User: The target is a mannose-6-phosphate isomerase type II C-terminal domain-containing protein from a marine sediment metagenome.

Target sequence: MSQEVTRPWGSYRVLETGENYQIKILTINPKSRLSDQRHKYRGETWTPVNGVLKVNLQEHVTPIAPGRSLSIERGAWHRLENQSNNPIQVIEIQYGTNFDENDVERRADDYGRVD

Starting minibinder: MSKREKAKEILKEARKGDDPILIALAIQAEELLNMDGESEEFRVKIADRFLKLLEKYAKEKKKKKQ

Folding the sequences together gives this model.
């Protein structure tokens, strides 16, 4: 198991890395959200562990609850948000050809990471 | 029993449990097996990795209870 990596919205841990995928578990702080972002060379799938998360996907808002998965195609704008008062975990798989920060394009971020 | 059929049985049993992380791993593996847009070979490969993670996590949980 790798070390927990801290981010302004919470933290994550990489559970496994392969040539064309990464598997992570994210812990999202109460009342916090990730940046609104897209990726050219990877897709993602989210499966909540213990709570309902709000997803903005290409300007559509939908909840995602334990028992369901949501897949995000390459190039799609997406944002994950925890509107509850409790930390929520989500299993994330990233699959594709580039998992580098240079493949992250942000258009909104509560923490000033938009260029 | 094929790898796909065995995987579906393991996922079915994991979904009956009460550990939310194990359940989420199982759901993710099932989604990959049913997902469109990627090759079947890739989907089966990644689902197999989730099943191995599930086994690893379940063994670690048992050790902590002993």
């Amino acid at each position: 198991m790798s070390q927990e990596v801290t981010r302004p919205w919470g933290s994550y841990r990489v559970l496994e890395t392969g040539e064309n995928y990464q598997i992570k578990i994210l812990t999202i702080n109460p009342k916090s959200r990730l940046s609104d972002q897209r990726h050219k060379y990877r897709g993602e799938t989210w499966t909540p562990v213990n709570g309902v998360l709000k997803v903005n996907l290409q300007e559509h808002v939908t909840p995602i609850a334990p028992g369901r998965s949501l897949s995000i195609e390459r190039g799609a704008w997406h944002r994950l948000e925890n509107q509850s008062n409790n930390p929520i975990q989500v299993i994330e798989i990233q699959y594709g050809t580039n998992f580098d920060e240079n493949d992250v394009e942000r258009r909104a971020d509560d923490y000033g990471r938009v260029d | 029993m094929s790898k796909r059929e065995k995987a579906k049985e393991i996922l079915k049993e994991a979904r009956k449990g009460d550990d939310p992380i194990l359940i989420a791993l199982a759901i993710q593996a099932e989604e990959l097996l049913n997902m469109d847009g990627e090759s079947e070979e890739f989907r089966v490969k990644i689902a197999d990795r989730f099943l191995k993670l599930l086994e690893k996590y379940a063994k670690e949980k048992k050790k902590k209870k002993q």

Model: Every structure and binding effect discussed here is computed rather than measured.

User: Is the R15K/E31Q/R49K candidate going to bind the target worse?

Model: Yes, it is predicted to bind worse. Binder Lys49 keeps arginine's contact with target Tyr21 but loses the salt bridge to Glu16. Gln31 still meets target Ser69, and position 15 stays off the interface. Binder Glu38 also loses its salt bridge to target Arg74, so no single cause stands out.

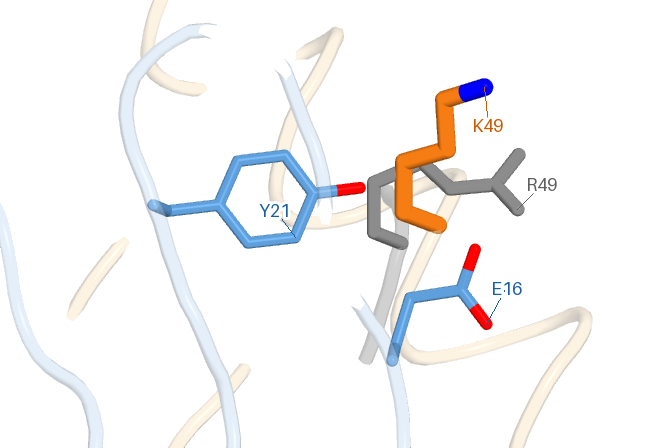
R49K beside target Glu16 and Tyr21, with the old side chain gray, the new one orange and target residues blue. Only one of the repeated predictions is pictured each time, with dashes for its possible hydrogen bonds; the text goes by what most predictions agree on, which may be fewer bonds.

User: Does A24S/E31K reduce the binder's hold?

Model: Yes, the predicted hold is greatly reduced, and no reliable pose emerges. In the parent sequence, Ala24 rests on target Val49 and Glu31 on target Ser69. A hydroxyl against valine or the reversed charge could be responsible.

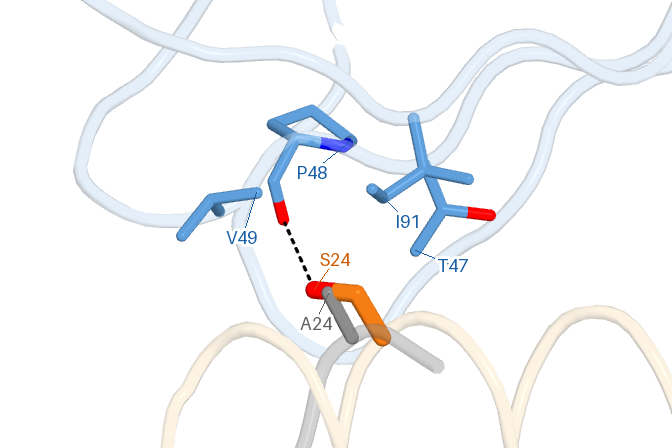
A24S near target Thr47, Val49 and Ile91.

User: What is the expected outcome of L25F/R49Y?

Model: Probably diminished binding. The larger Phe25 keeps target Ile91 and reaches Leu15, while Tyr49 retains target Tyr21 but loses Glu16. Binder Ile46 leaves target Ile93, suggesting that the added rings disturb nearby packing.

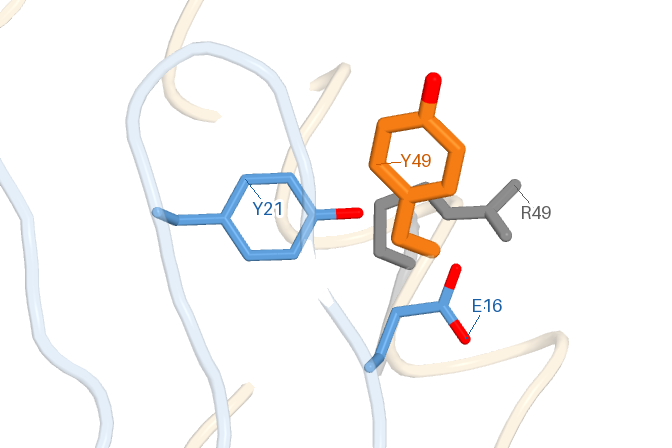
R49Y with target Glu16 and Tyr21.

User: What does E38Q/R49Q do to the strength of the complex?

Model: It weakens the modelled complex. The neutral glutamines give up two salt bridges, from Glu38 to target Arg74 and from Arg49 to target Glu16, though Gln49 still touches target Tyr21. The two substitutions' effects cannot be separated here.

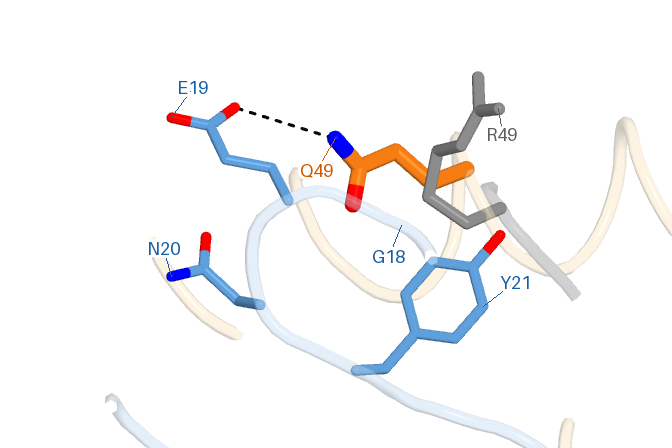
R49Q near target Glu19, Asn20 and Tyr21, with the old binder laid onto the new pose.

User: Could A24V/I27T cost the binder some grip?

Model: Yes, the predicted grip loosens sharply, leaving no trustworthy pose. Valine may crowd the spot where Ala24 meets target Val49, and threonine puts a hydroxyl where Ile27 lies against target Thr47 and Gly67.

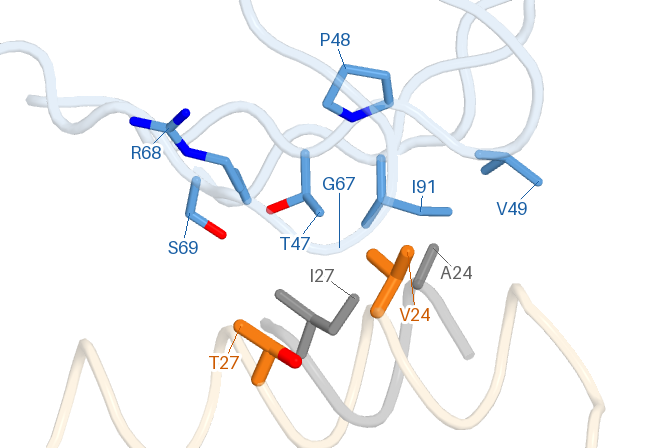
A24V/I27T near target Thr47, Val49 and Gly67.

User: Will M35F/K56A bind worse?

Model: Yes, worse in the prediction. Binder Met35 leans on target Tyr95 from a loop, whereas the stiffer Phe35 only grazes target Ser71. Nearby Glu38 loses target Arg74 and Tyr95. Binder Lys56 has little contact to lose, so the loop seems the likelier cause.

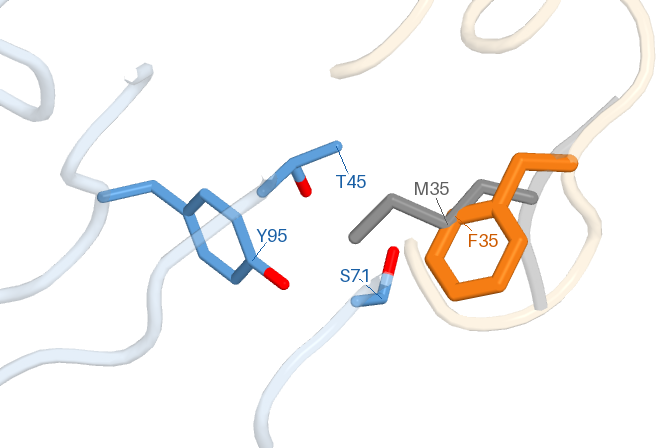
M35F with target Thr45, Ser71 and Tyr95.

User: Does P20L/Q28K/E38Q reduce the hold?

Model: Yes, the computed hold falls steeply, and the binder cannot be placed with confidence. In the parent sequence, Pro20 touches target Val49, Gln28 hydrogen-bonds to target Thr45 and Thr47, and Glu38 pairs with target Arg74. Burying lysine's charge against the target's strands is one plausible problem.

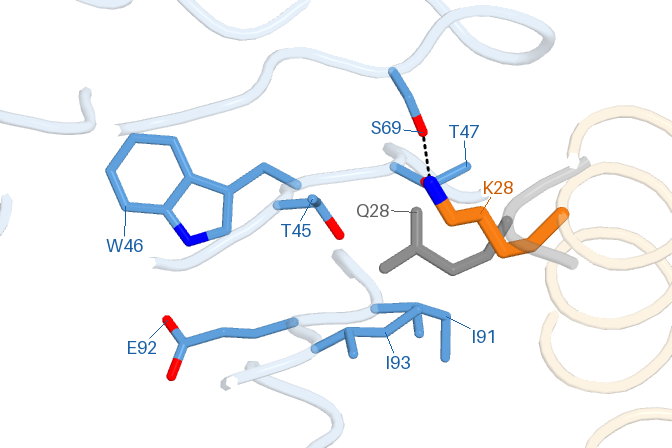
Q28K near target Thr45, Thr47 and Ile93.

User: What outcome is expected from I27V/R49A?

Model: Probably improved binding, and this becomes the parent sequence. The smaller Val27 keeps target Thr47 and Gly67 and adds Arg68. Ala49 still touches target Tyr21, and binder Gln28 gains a hydrogen bond to the backbone of target Ile91. The salt bridge to target Glu16 appears dispensable here, though neither substitution earns the credit alone.

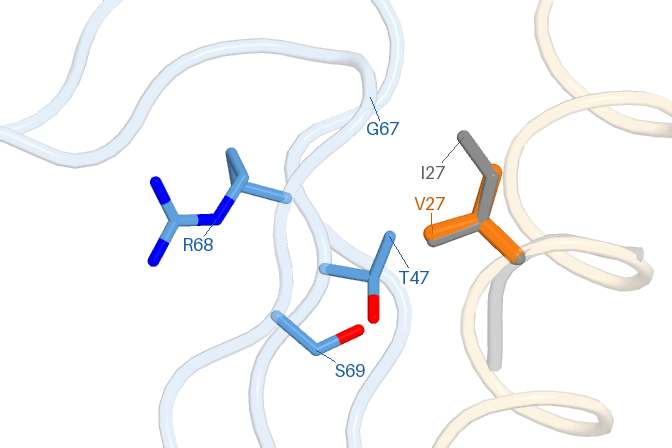
I27V beside target Thr47, Gly67 and Arg68.

User: What does V27D/A49M do to the complex?

Model: It is predicted to weaken it greatly. Asp27 keeps only target Gly67, losing Thr47 and Arg68, while Met49 touches target Tyr21 as alanine does. A carboxylate probably suits valine's close packing site poorly, since it is costly to strip of water.

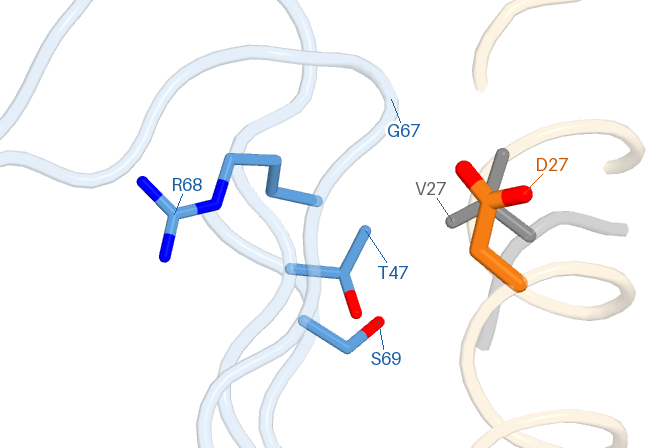
V27D beside target Thr47, Gly67 and Arg68.

User: Could L25I/E38Q loosen the grip?

Model: No, the predicted grip stays about the same, and the parent sequence is kept. Ile25 meets target Ile91 as leucine does. Gln38 loses the salt bridge to target Arg74, while binder Lys56 gains one to target Glu16, possibly compensating.

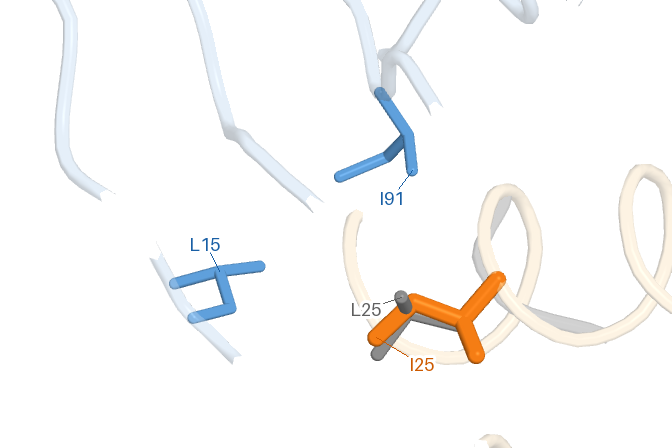
L25I with target Leu15 and Ile91.

User: Is P20E/I21L/K45Y going to bind worse?

Model: No, it is predicted to bind better, and all three substitutions carry forward. Glu20 rests against target Asn50, where proline only brushes Val49. Position 21 trades target Ile25 for Ile91. Tyr45 keeps lysine's contact with target Tyr21 and adds a hydrogen bond to the backbone of target Glu19, which may help anchor this edge.

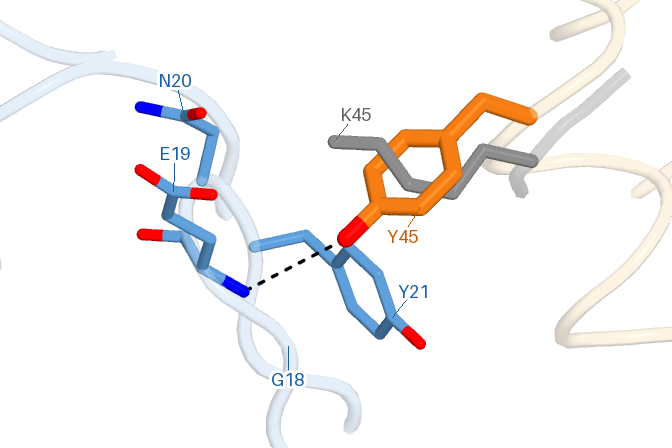
K45Y near target Glu19, Asn20 and Tyr21.

User: Does R15Q/F42W reduce the hold?

Model: Yes, the modelled hold is much reduced. Gln15 gives up only a glancing contact with target Gly67. Trp42 keeps target Tyr95 but loses Asn20, and binder Ile-free packing shifts nearby: Leu32 leaves target Ile93 and Met35 leaves target Tyr95. The bigger ring may be prying this patch apart.

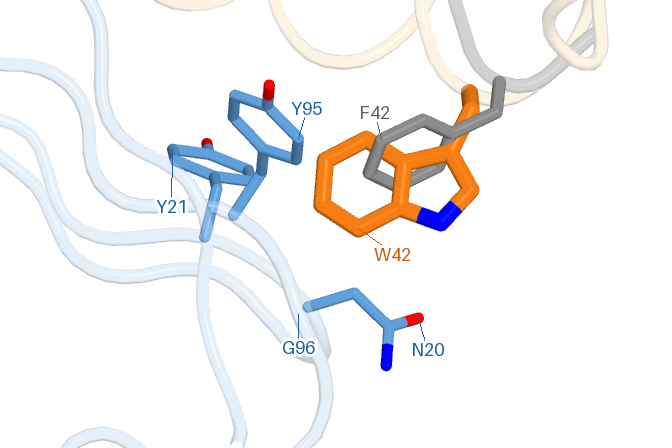
F42W near target Asn20, Tyr21 and Tyr95.

User: What is the expected outcome of Q28A/L32I?

Model: Probably improved binding, making this the new parent sequence. Ala28 sheds glutamine's hydrogen bonds to target Thr45 and Thr47 and simply sits against Thr47. Ile32 keeps leucine's contacts with target Ile93 and Tyr95. The contacts don't explain the gain; perhaps burying glutamine's amide costs more than its bonds repay.

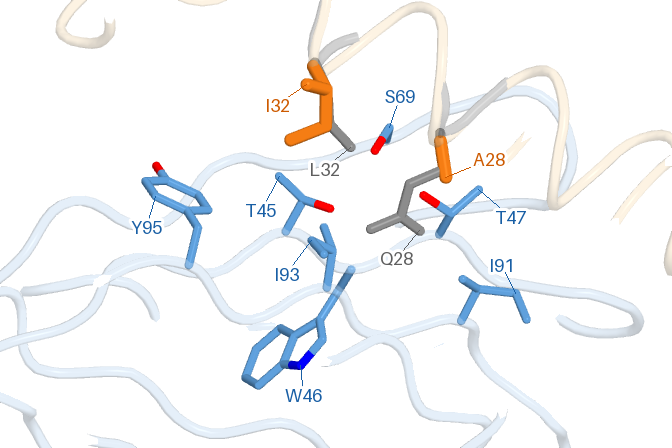
Q28A/L32I with target Thr45, Thr47, Ile93 and Tyr95.

User: How does E31D/F42K affect the strength of the complex?

Model: It weakens the computed complex. The shorter Asp31 keeps target Ser69 but loses Thr45 and the hydrogen bond to Ser71. Lys42 only skims target Asn20 and loses phenylalanine's packing against target Tyr95. Binder Glu38 also separates from target Arg74. Both reach and aromatic surface may matter.

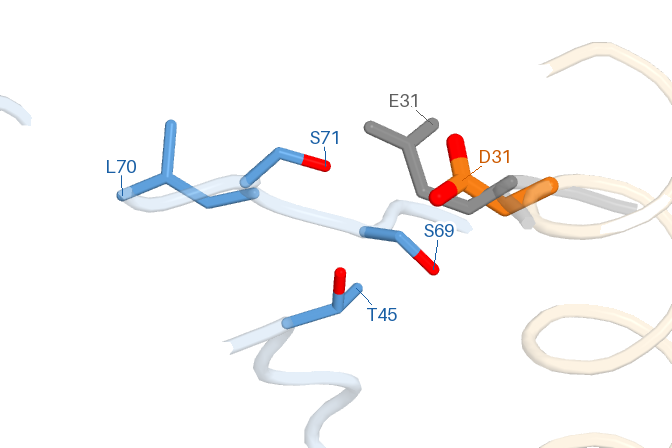
E31D with target Thr45, Ser69 and Ser71.

User: Could E20W/Y45K/Y57S cost some grip?

Model: Yes, the predicted grip loosens greatly. Trp20 adds target Pro66 to Val49 and Asn50, but Lys45 loses the bond to target Glu19's backbone, and Ser57 drops faint contacts with target Arg13 and Leu15. This fits a useful role for binder Tyr45 without isolating it.

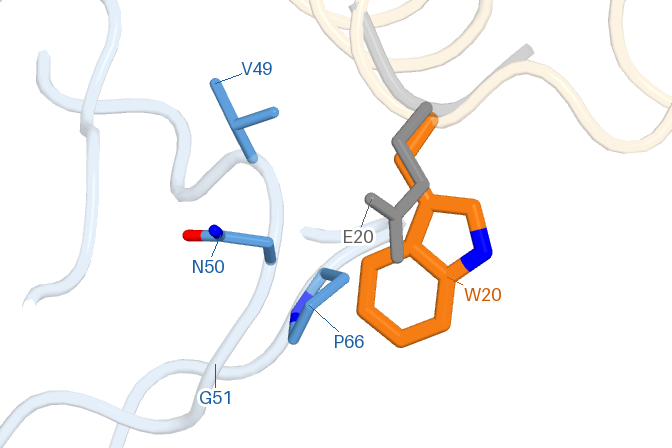
E20W near target Val49, Asn50 and Pro66.

User: Will F42Y/L53K bind worse?

Model: Yes, far worse by prediction. Tyr42 hydrogen-bonds to the target backbone at Asn20 and Gly96 but leaves Tyr95. Lys53 gains a salt bridge to target Glu16 while losing leucine's contacts with target Leu15 and Ile23. The new polar bonds apparently cannot replace the hydrophobic packing.

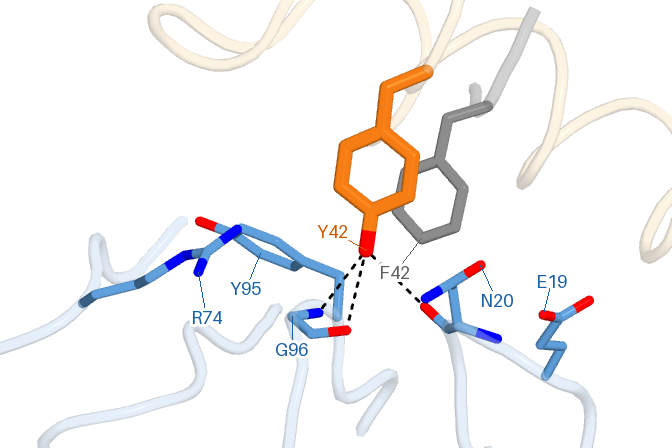
F42Y near target Asn20, Tyr95 and Gly96.

User: Which candidate is best overall?

Model: The one carrying P20E/I21L/I27V/Q28A/L32I/K45Y/R49A. It is predicted to bind far better than the start, with a confidently modelled interface.

Final sequence: MSKREKAKEILKEARKGDDELLIALAVAAEEILNMDGESEEFRVYIADAFLKLLEKYAKEKKKKKQ

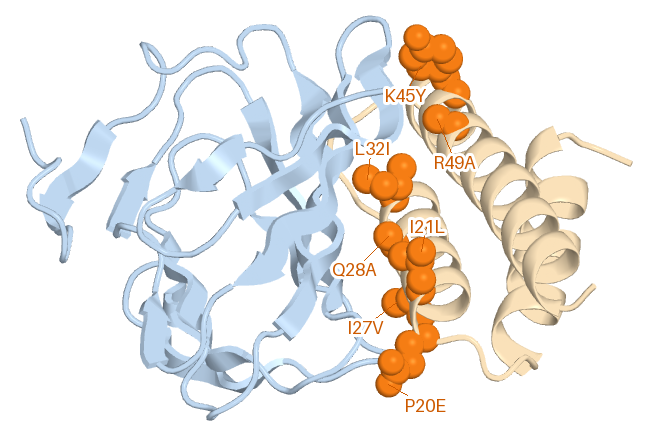
The final complex, with the target pale blue, the binder pale orange and side chains that differ from the start as orange spheres.

User: What does this target want from a binder?

Model: The predictions favor a largely nonpolar face laid across the target's strands, though every substitution comes in a group, so individual roles are inferred. On the binder's second helix, they favor small side chains: Ala24 against target Val49, and Val27 and Ala28 against target Thr47. Aliphatic residues at 25 and 32 cover target Ile91 and Ile93.

On the third helix, they favor Phe42 against target Tyr95, Tyr45 and a small Ala49 beside target Tyr21, and Leu53 against target Leu15 and Ile23. Binder Ile46 and Phe50, never varied, complete that surface. Polar links come from Glu31 to target Ser71, Tyr45 to target Glu19's backbone and, less critically, Glu38 to target Arg74.

The predictions argue against polar residues at binder position 27, lysine at 28, 42 or 53, and anything larger at 24 or 42. Above all, they disfavor trading hydrophobic packing for extra hydrogen bonds or salt bridges.